# Nanobody variants against mitochondrial inner membrane protease subunit 2

The nanobody covered a patch of strands and loops on mitochondrial inner membrane protease subunit 2 from *Wallemia ichthyophaga*, where hydrophobic side chains lay among charged and polar ones. All structures and binding effects described here were inferred by computation, not observed.

Target sequence: MKQSVKPLRFLGLLSVSYYFVHNCYSLVSIKGRSMQPSLNPDTNKLSSDILILNKWLPFSHFKHGDIIALRPPDNPNKLAIKRIIGLYGDTINDSYVDRGHCYVQGDETFHSIDSRQYGQISLGTIIGKGIAIVYPFDRLQWLH

Starting nanobody: EVQLVESGGGLVQAGGSLRLSCVASGIDFSNYNMAWYRQPPGNERDWVATIYDDITVYADSVKGRFTVSRDNAKNTLYLQMNSLEPEDTATYYCWDYARHIWGQGTLVTVSS

Predicted structure:
């Protein structure tokens, strides 16, 4: 009796697809004020914006204005959310942004430790690119 | 209501100059990040320049020709465009990163 492989192949494809989706996207609760007013715009609310991150990004797809999650050099145990303001070939504060690096800054300058303090960062420190706010529901929107 | 209004577009010959303005109304025109984008006919919007605090960054295609500045007292963002080329023909938009709002756009046409 010939065993059908279609059901096993279908279940295998579903399992592989689930694994990739689970590993390519993450939900992140945004803490702090460094990206105000773009993220967590109400200082008096206890709730935090929740972002969905795309973790499947080749280096060539980063653009100016992208919101990214990274492990900053001043506190590599912590996840930070910043905006890309410089990419390879840009000059910022008389410093050239090297290949494979970017310059990042928080939107709220007084509550952000970013490339103004620690300089350009390797693209390898980037965990993912923010693609949407998914909570709270009255702030549901695509990011850039 | 919150609005961004671009102005200063028009028809100009190659090699000419234009100054675009973007005036914010209905909002506190934040000290935060503003940008200029452009949409050539039949194409997607492309990034042109950004002003972050006192830092300015330009796309390679406009470096040395375009200058972005702002006047926070007037709630106005400027784009000075010099040495214009036909490839600069587009509708130009200002963008407020914090509020995720676009202006209506101002058309710039550069003839050869």

Numbering runs sequentially along each chain, not by an antibody scheme. Initially, the binder's CDR2 lay against target R83, I85, D90 and I92, while CDR1 reached target P37 and D107. CDR3 touched target P37, G65, R83, L143 and H144. All changes were made in the binder.

## 1. Y52F

Predicted affinity increased with Y52F in CDR2. The tyrosine had packed against target R83 and I85. Phenylalanine kept that packing and also reached target Q105, G106 and D107, suggesting that the ring settled better without its hydroxyl. The change was kept.

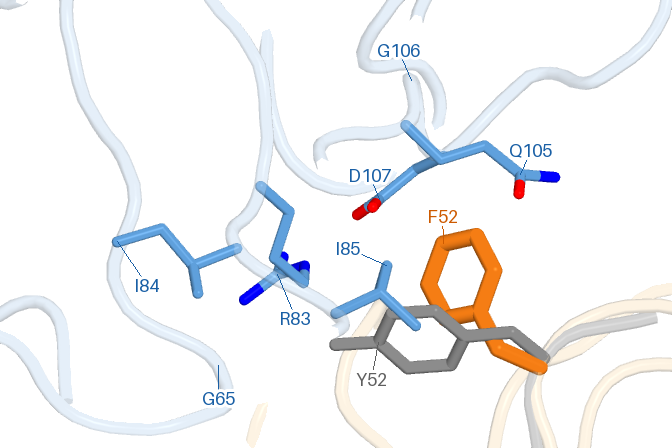
Y52F near target R83, I85 and Q105–D107, with the old side chain gray, the new one orange and target residues blue. Only one of the repeated predictions is pictured each time, with dashes for its possible hydrogen bonds; the description keeps to bonds found in a majority of the models.

## 2. I55V, V57A

With I55V and V57A in CDR2, the variant scored above the best design so far. Position 55 left target I85 and I92, kept Y103 and gained R116. A57 only grazed the target, where valine had rested on D90 and I92. Binder W47 now met target D90, and binder D53 met target T109. Smaller side chains may have let the loop reseat. Both changes were carried forward.

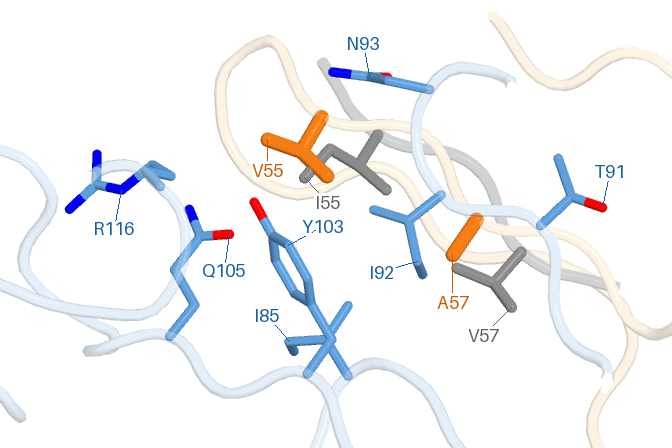
I55V and V57A with target I85, I92, Y103 and R116.

## 3. D53Y, A57L, Y58Q, Y97F

Predicted binding was far weaker after D53Y, A57L and Y58Q in CDR2 and Y97F in CDR3. No reliable complex emerged, so the cause remained open. The changes removed the charge that paired D53 with target R116, restored bulk at 57, and took the hydroxyl from Y97, which had lain against target G65 and R83.

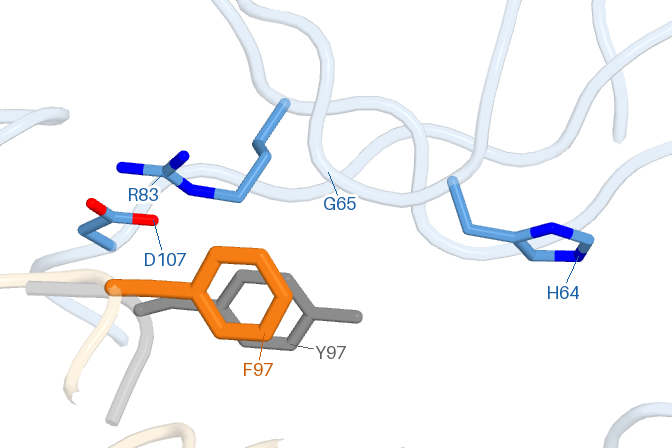
Y97F with target H64, G65, R83 and D107.

## 4. N33D, F52R, Y58Q, Y97W

Combining N33D in CDR1 with F52R, Y58Q and Y97W decreased predicted affinity sharply, again leaving the binder's placement uncertain. N33 had hydrogen-bonded to the backbone of target D107, and F52 had packed on target R83. Aspartate and arginine could each have faced a like charge, although neither was tested alone.

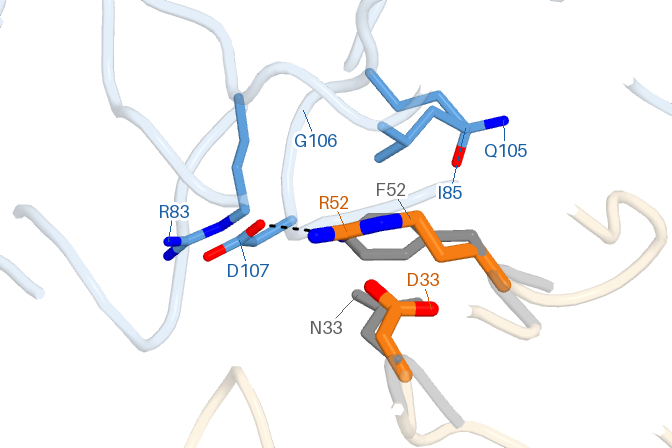
F52R and N33D near target R83, I85 and D107.

## 5. H100Y

H100Y in CDR3 left predicted binding essentially unchanged. Histidine had touched target H144; tyrosine also packed on L143 and hydrogen-bonded to R83. The added contacts brought no clear benefit, and H100 stayed.

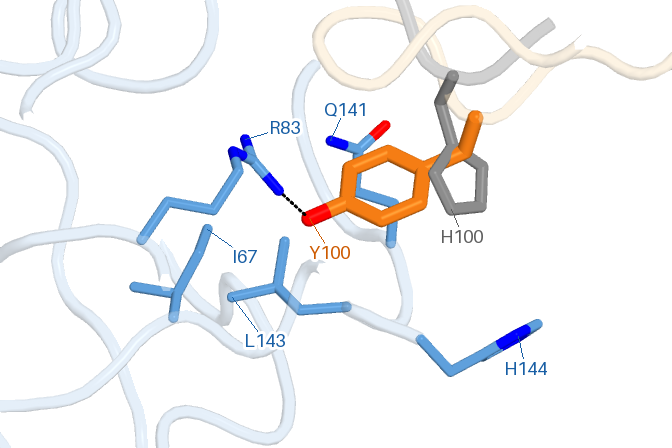
H100Y with target R83, L143 and H144.

## 6. Y58S, Y97I

The variant carrying Y58S and Y97I scored far below the best design so far. S58 preserved the main-chain hydrogen bond to target T91, but binder framework residue K63 lost contact with T91. I97 still touched target R83 but no longer G65. A branched side chain may have covered that surface less well than a flat ring, though the serine could also have contributed.

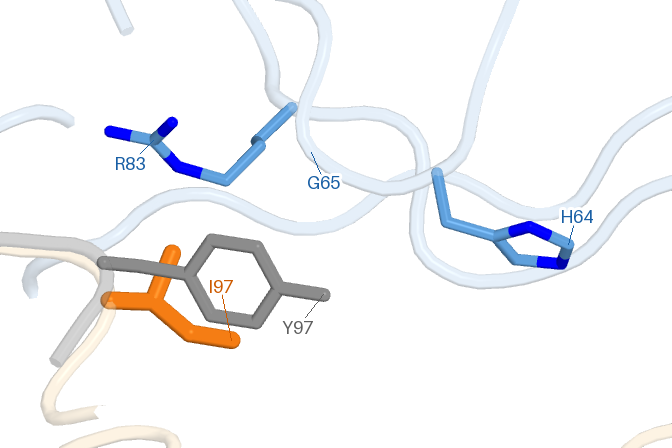
Y97I beside target H64, G65 and R83.

## 7. Y58E

On its own, Y58E weakened predicted binding. The backbone hydrogen bond to target T91 survived, so the contacts did not explain the decrease. One possibility was that a negative charge was unwelcome near target D90.

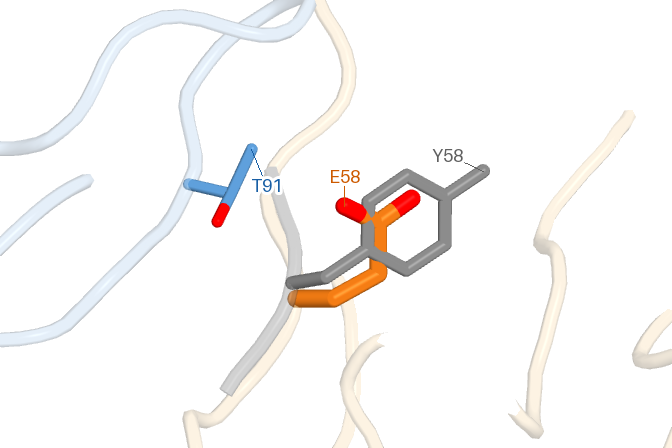
Y58E beside target T91.

## 8. A57G, Y97H

Predicted affinity decreased with A57G and Y97H. H97 retained the packing on target G65 and R83, while position 57 lost its light touch on I85. Binder F52 shifted from target R83 toward G106 and T109. The bond from binder N33 to target D107 disappeared, as did the salt bridge from binder D53 to target R116. Either change might have unsettled the loops.

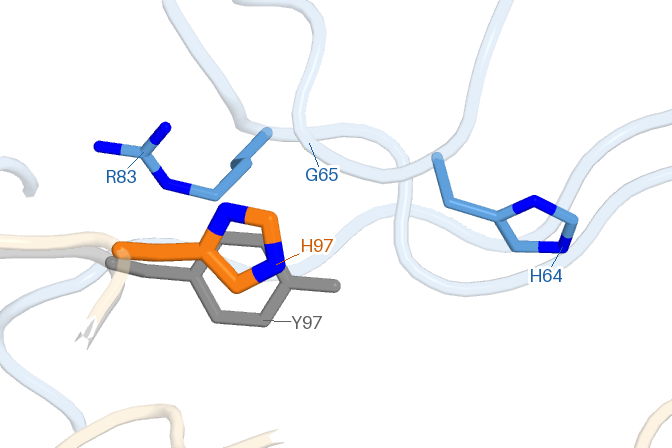
Y97H with target H64, G65 and R83.

## 9. N33F, T56I

N33F, paired with T56I in CDR2, scored below the best design so far. F33 traded a hydrogen bond to target D107 for packing on R83, I85 and D107, possibly crowding binder F52, which lost R83. I56 kept the backbone bonds to target N93 but lacked threonine's side-chain bond. The D53 salt bridge also broke.

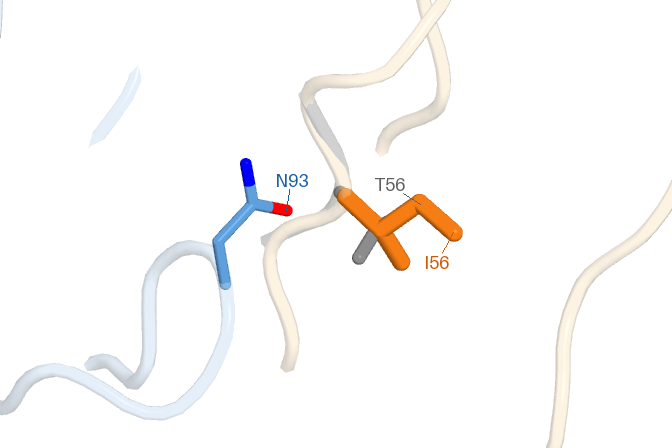
T56I beside target N93.

## 10. D53G, T56L

Predicted binding was stronger with D53G and T56L. Glycine gave up the salt bridge to target R116 and only brushed Q105 and T109. Leucine lost the side-chain bond to target N93 while preserving the backbone ones. Meanwhile, binder F52 gained packing on target G106 and a hydrogen bond from its backbone to Q105. Glycine's flexibility may have allowed this closer fit. Both changes were retained.

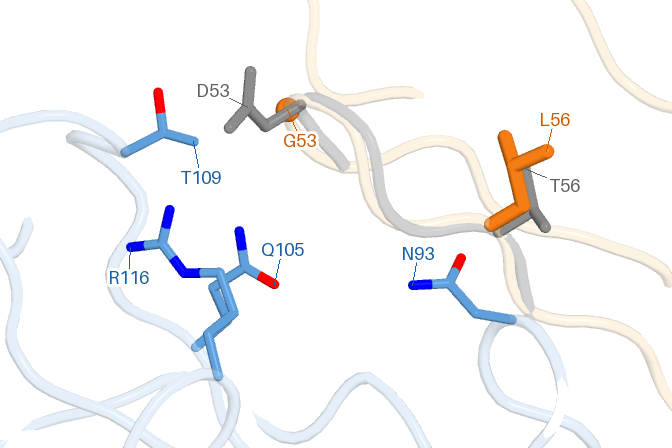
T56L and D53G with target N93, Q105, T109 and R116.

## 11. F52N, V55N, L56Q, Y97Q

Together, F52N, V55N, L56Q and Y97Q caused a large decrease in predicted affinity, and the binder could not be placed with confidence. Amides replaced F52 against target R83 and I85, V55 against R116, L56 beside N93, and Y97 against G65 and R83. The combined loss of packing may have been too great, but no single change could be blamed.

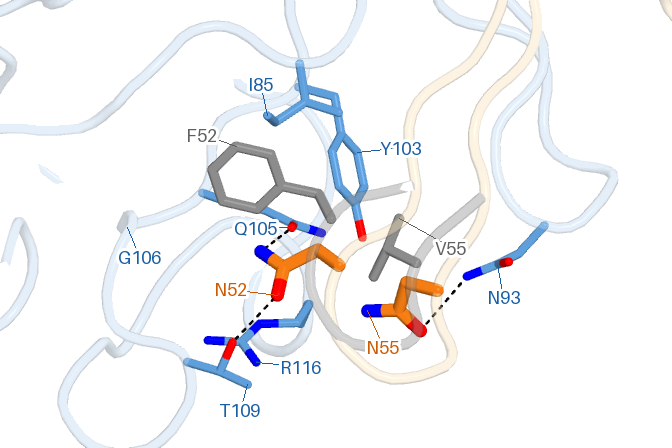
F52N and V55N near target I85, Q105, G106 and R116.

## 12. F52W, G53L

The F52W and G53L variant scored well below the best design so far. L53 packed on target T109. W52 hydrogen-bonded to T109 but lost target R83, I85 and D107, along with its backbone bond to Q105. Binder N33 also lost its bond to target D107. Despite new contacts with target P37, S38 and N93, the added bulk appeared to disrupt CDR2's fit.

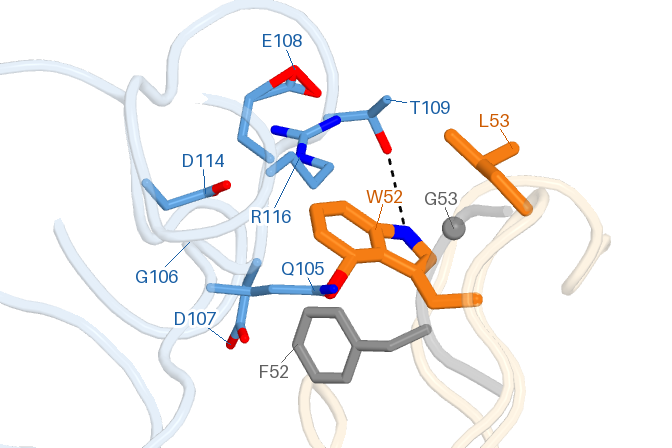
F52W and G53L near target Q105, G106, D107 and T109.

## 13. N31T, V55T, Y58N, A98L

Predicted affinity held about level with N31T in CDR1, V55T and Y58N in CDR2, and A98L in CDR3. Position 31 made no lasting contact either way. T55 exchanged packing on target R116 for a hydrogen bond to Q105, and L98 touched target D107 as well as P37. N58 kept the backbone bond to target T91, though binder K63 lost contact there. Gains and losses may have cancelled, and none of the changes was kept.

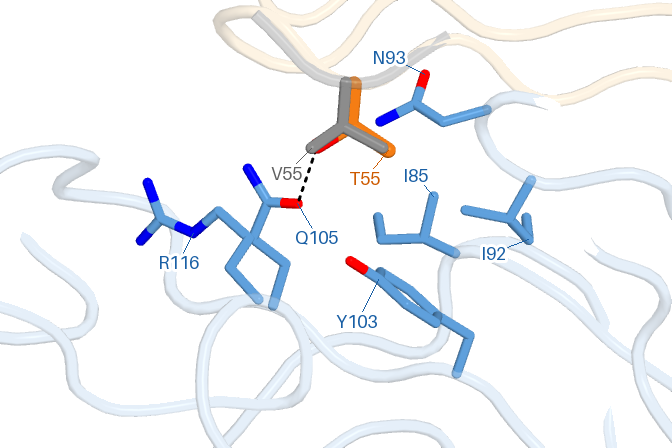
V55T with target Y103, Q105 and R116.

## 14. F52Y

Restoring tyrosine through F52Y made predicted binding weaker. The ring packed against the same target residues and gained a hydrogen bond to D107, but the backbone bond to Q105 vanished. As in variant 1, accommodating the hydroxyl seemed to compromise the fit.

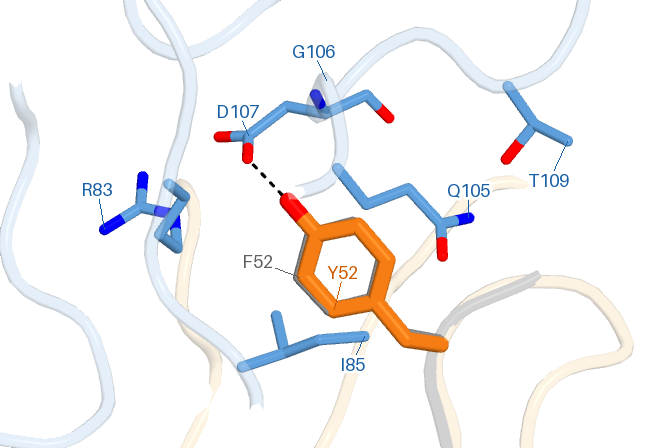
F52Y with target R83, I85 and Q105–D107.

## 15. F52N, V55T, Y58H, H100Q

Predicted affinity increased with F52N, V55T, Y58H and H100Q. N52 gave up packing on target R83, I85, G106 and D107, but kept the backbone bond to Q105 and hydrogen-bonded to the G106 backbone. Binder T50 now covered target I85. T55 left target R116 to bond with Q105, while H58 maintained the backbone pairing with T91.

Where H100 had only grazed target L143, Q100 hydrogen-bonded to Q141 and the backbones of W142 and H144. Binder N33 switched from the backbone of target D107 to its side chain. This polar network plausibly outweighed the lost packing, although no change was isolated. All four were kept.

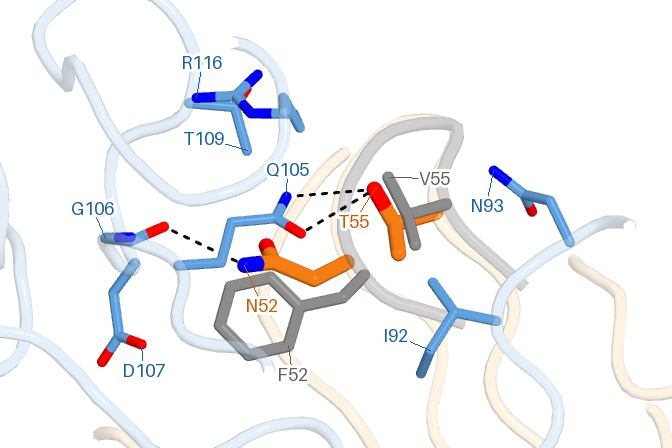
F52N and V55T near target Q105, G106, D107 and R116.

## The final design

Variant 15 was the best overall, with a confidently modelled interface and far stronger predicted binding than the start. Relative to that start, it carried Y52N, D53G, I55T, T56L, V57A, Y58H and H100Q.

Final nanobody: EVQLVESGGGLVQAGGSLRLSCVASGIDFSNYNMAWYRQPPGNERDWVATINGDTLAHADSVKGRFTVSRDNAKNTLYLQMNSLEPEDTATYYCWDYARQIWGQGTLVTVSS

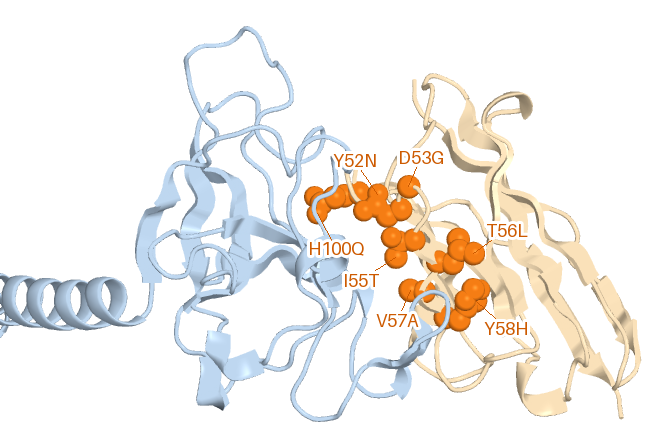
The final complex, with the target pale blue, the binder pale orange and side chains differing from the start as orange spheres.

## What the predictions favored

The predictions favored a compact CDR2 whose backbone at 56 and 58 bonded to target N93 and T91, with small residues at 53 and 57. Position 52 did better with phenylalanine than tyrosine. Asparagine also served there alongside T55 and Q100, a combination that supplied hydrogen bonds to target Q105, G106 and the C-terminal tail.

Around this core, binder N33 bonded to target D107, Y32 and A98 covered target P37, W47 rested on target H64 and D90, and Y97 lay against target G65 and R83. Every variant replacing N33 or Y97 scored lower, though each carried other changes too.

The predictions argued against glutamate at 58, combined bulk at 52 and 53, and possibly like charges facing target R83 or D107. Extra contacts alone did not ensure stronger predicted binding, and the salt bridge to target R116 was dispensable.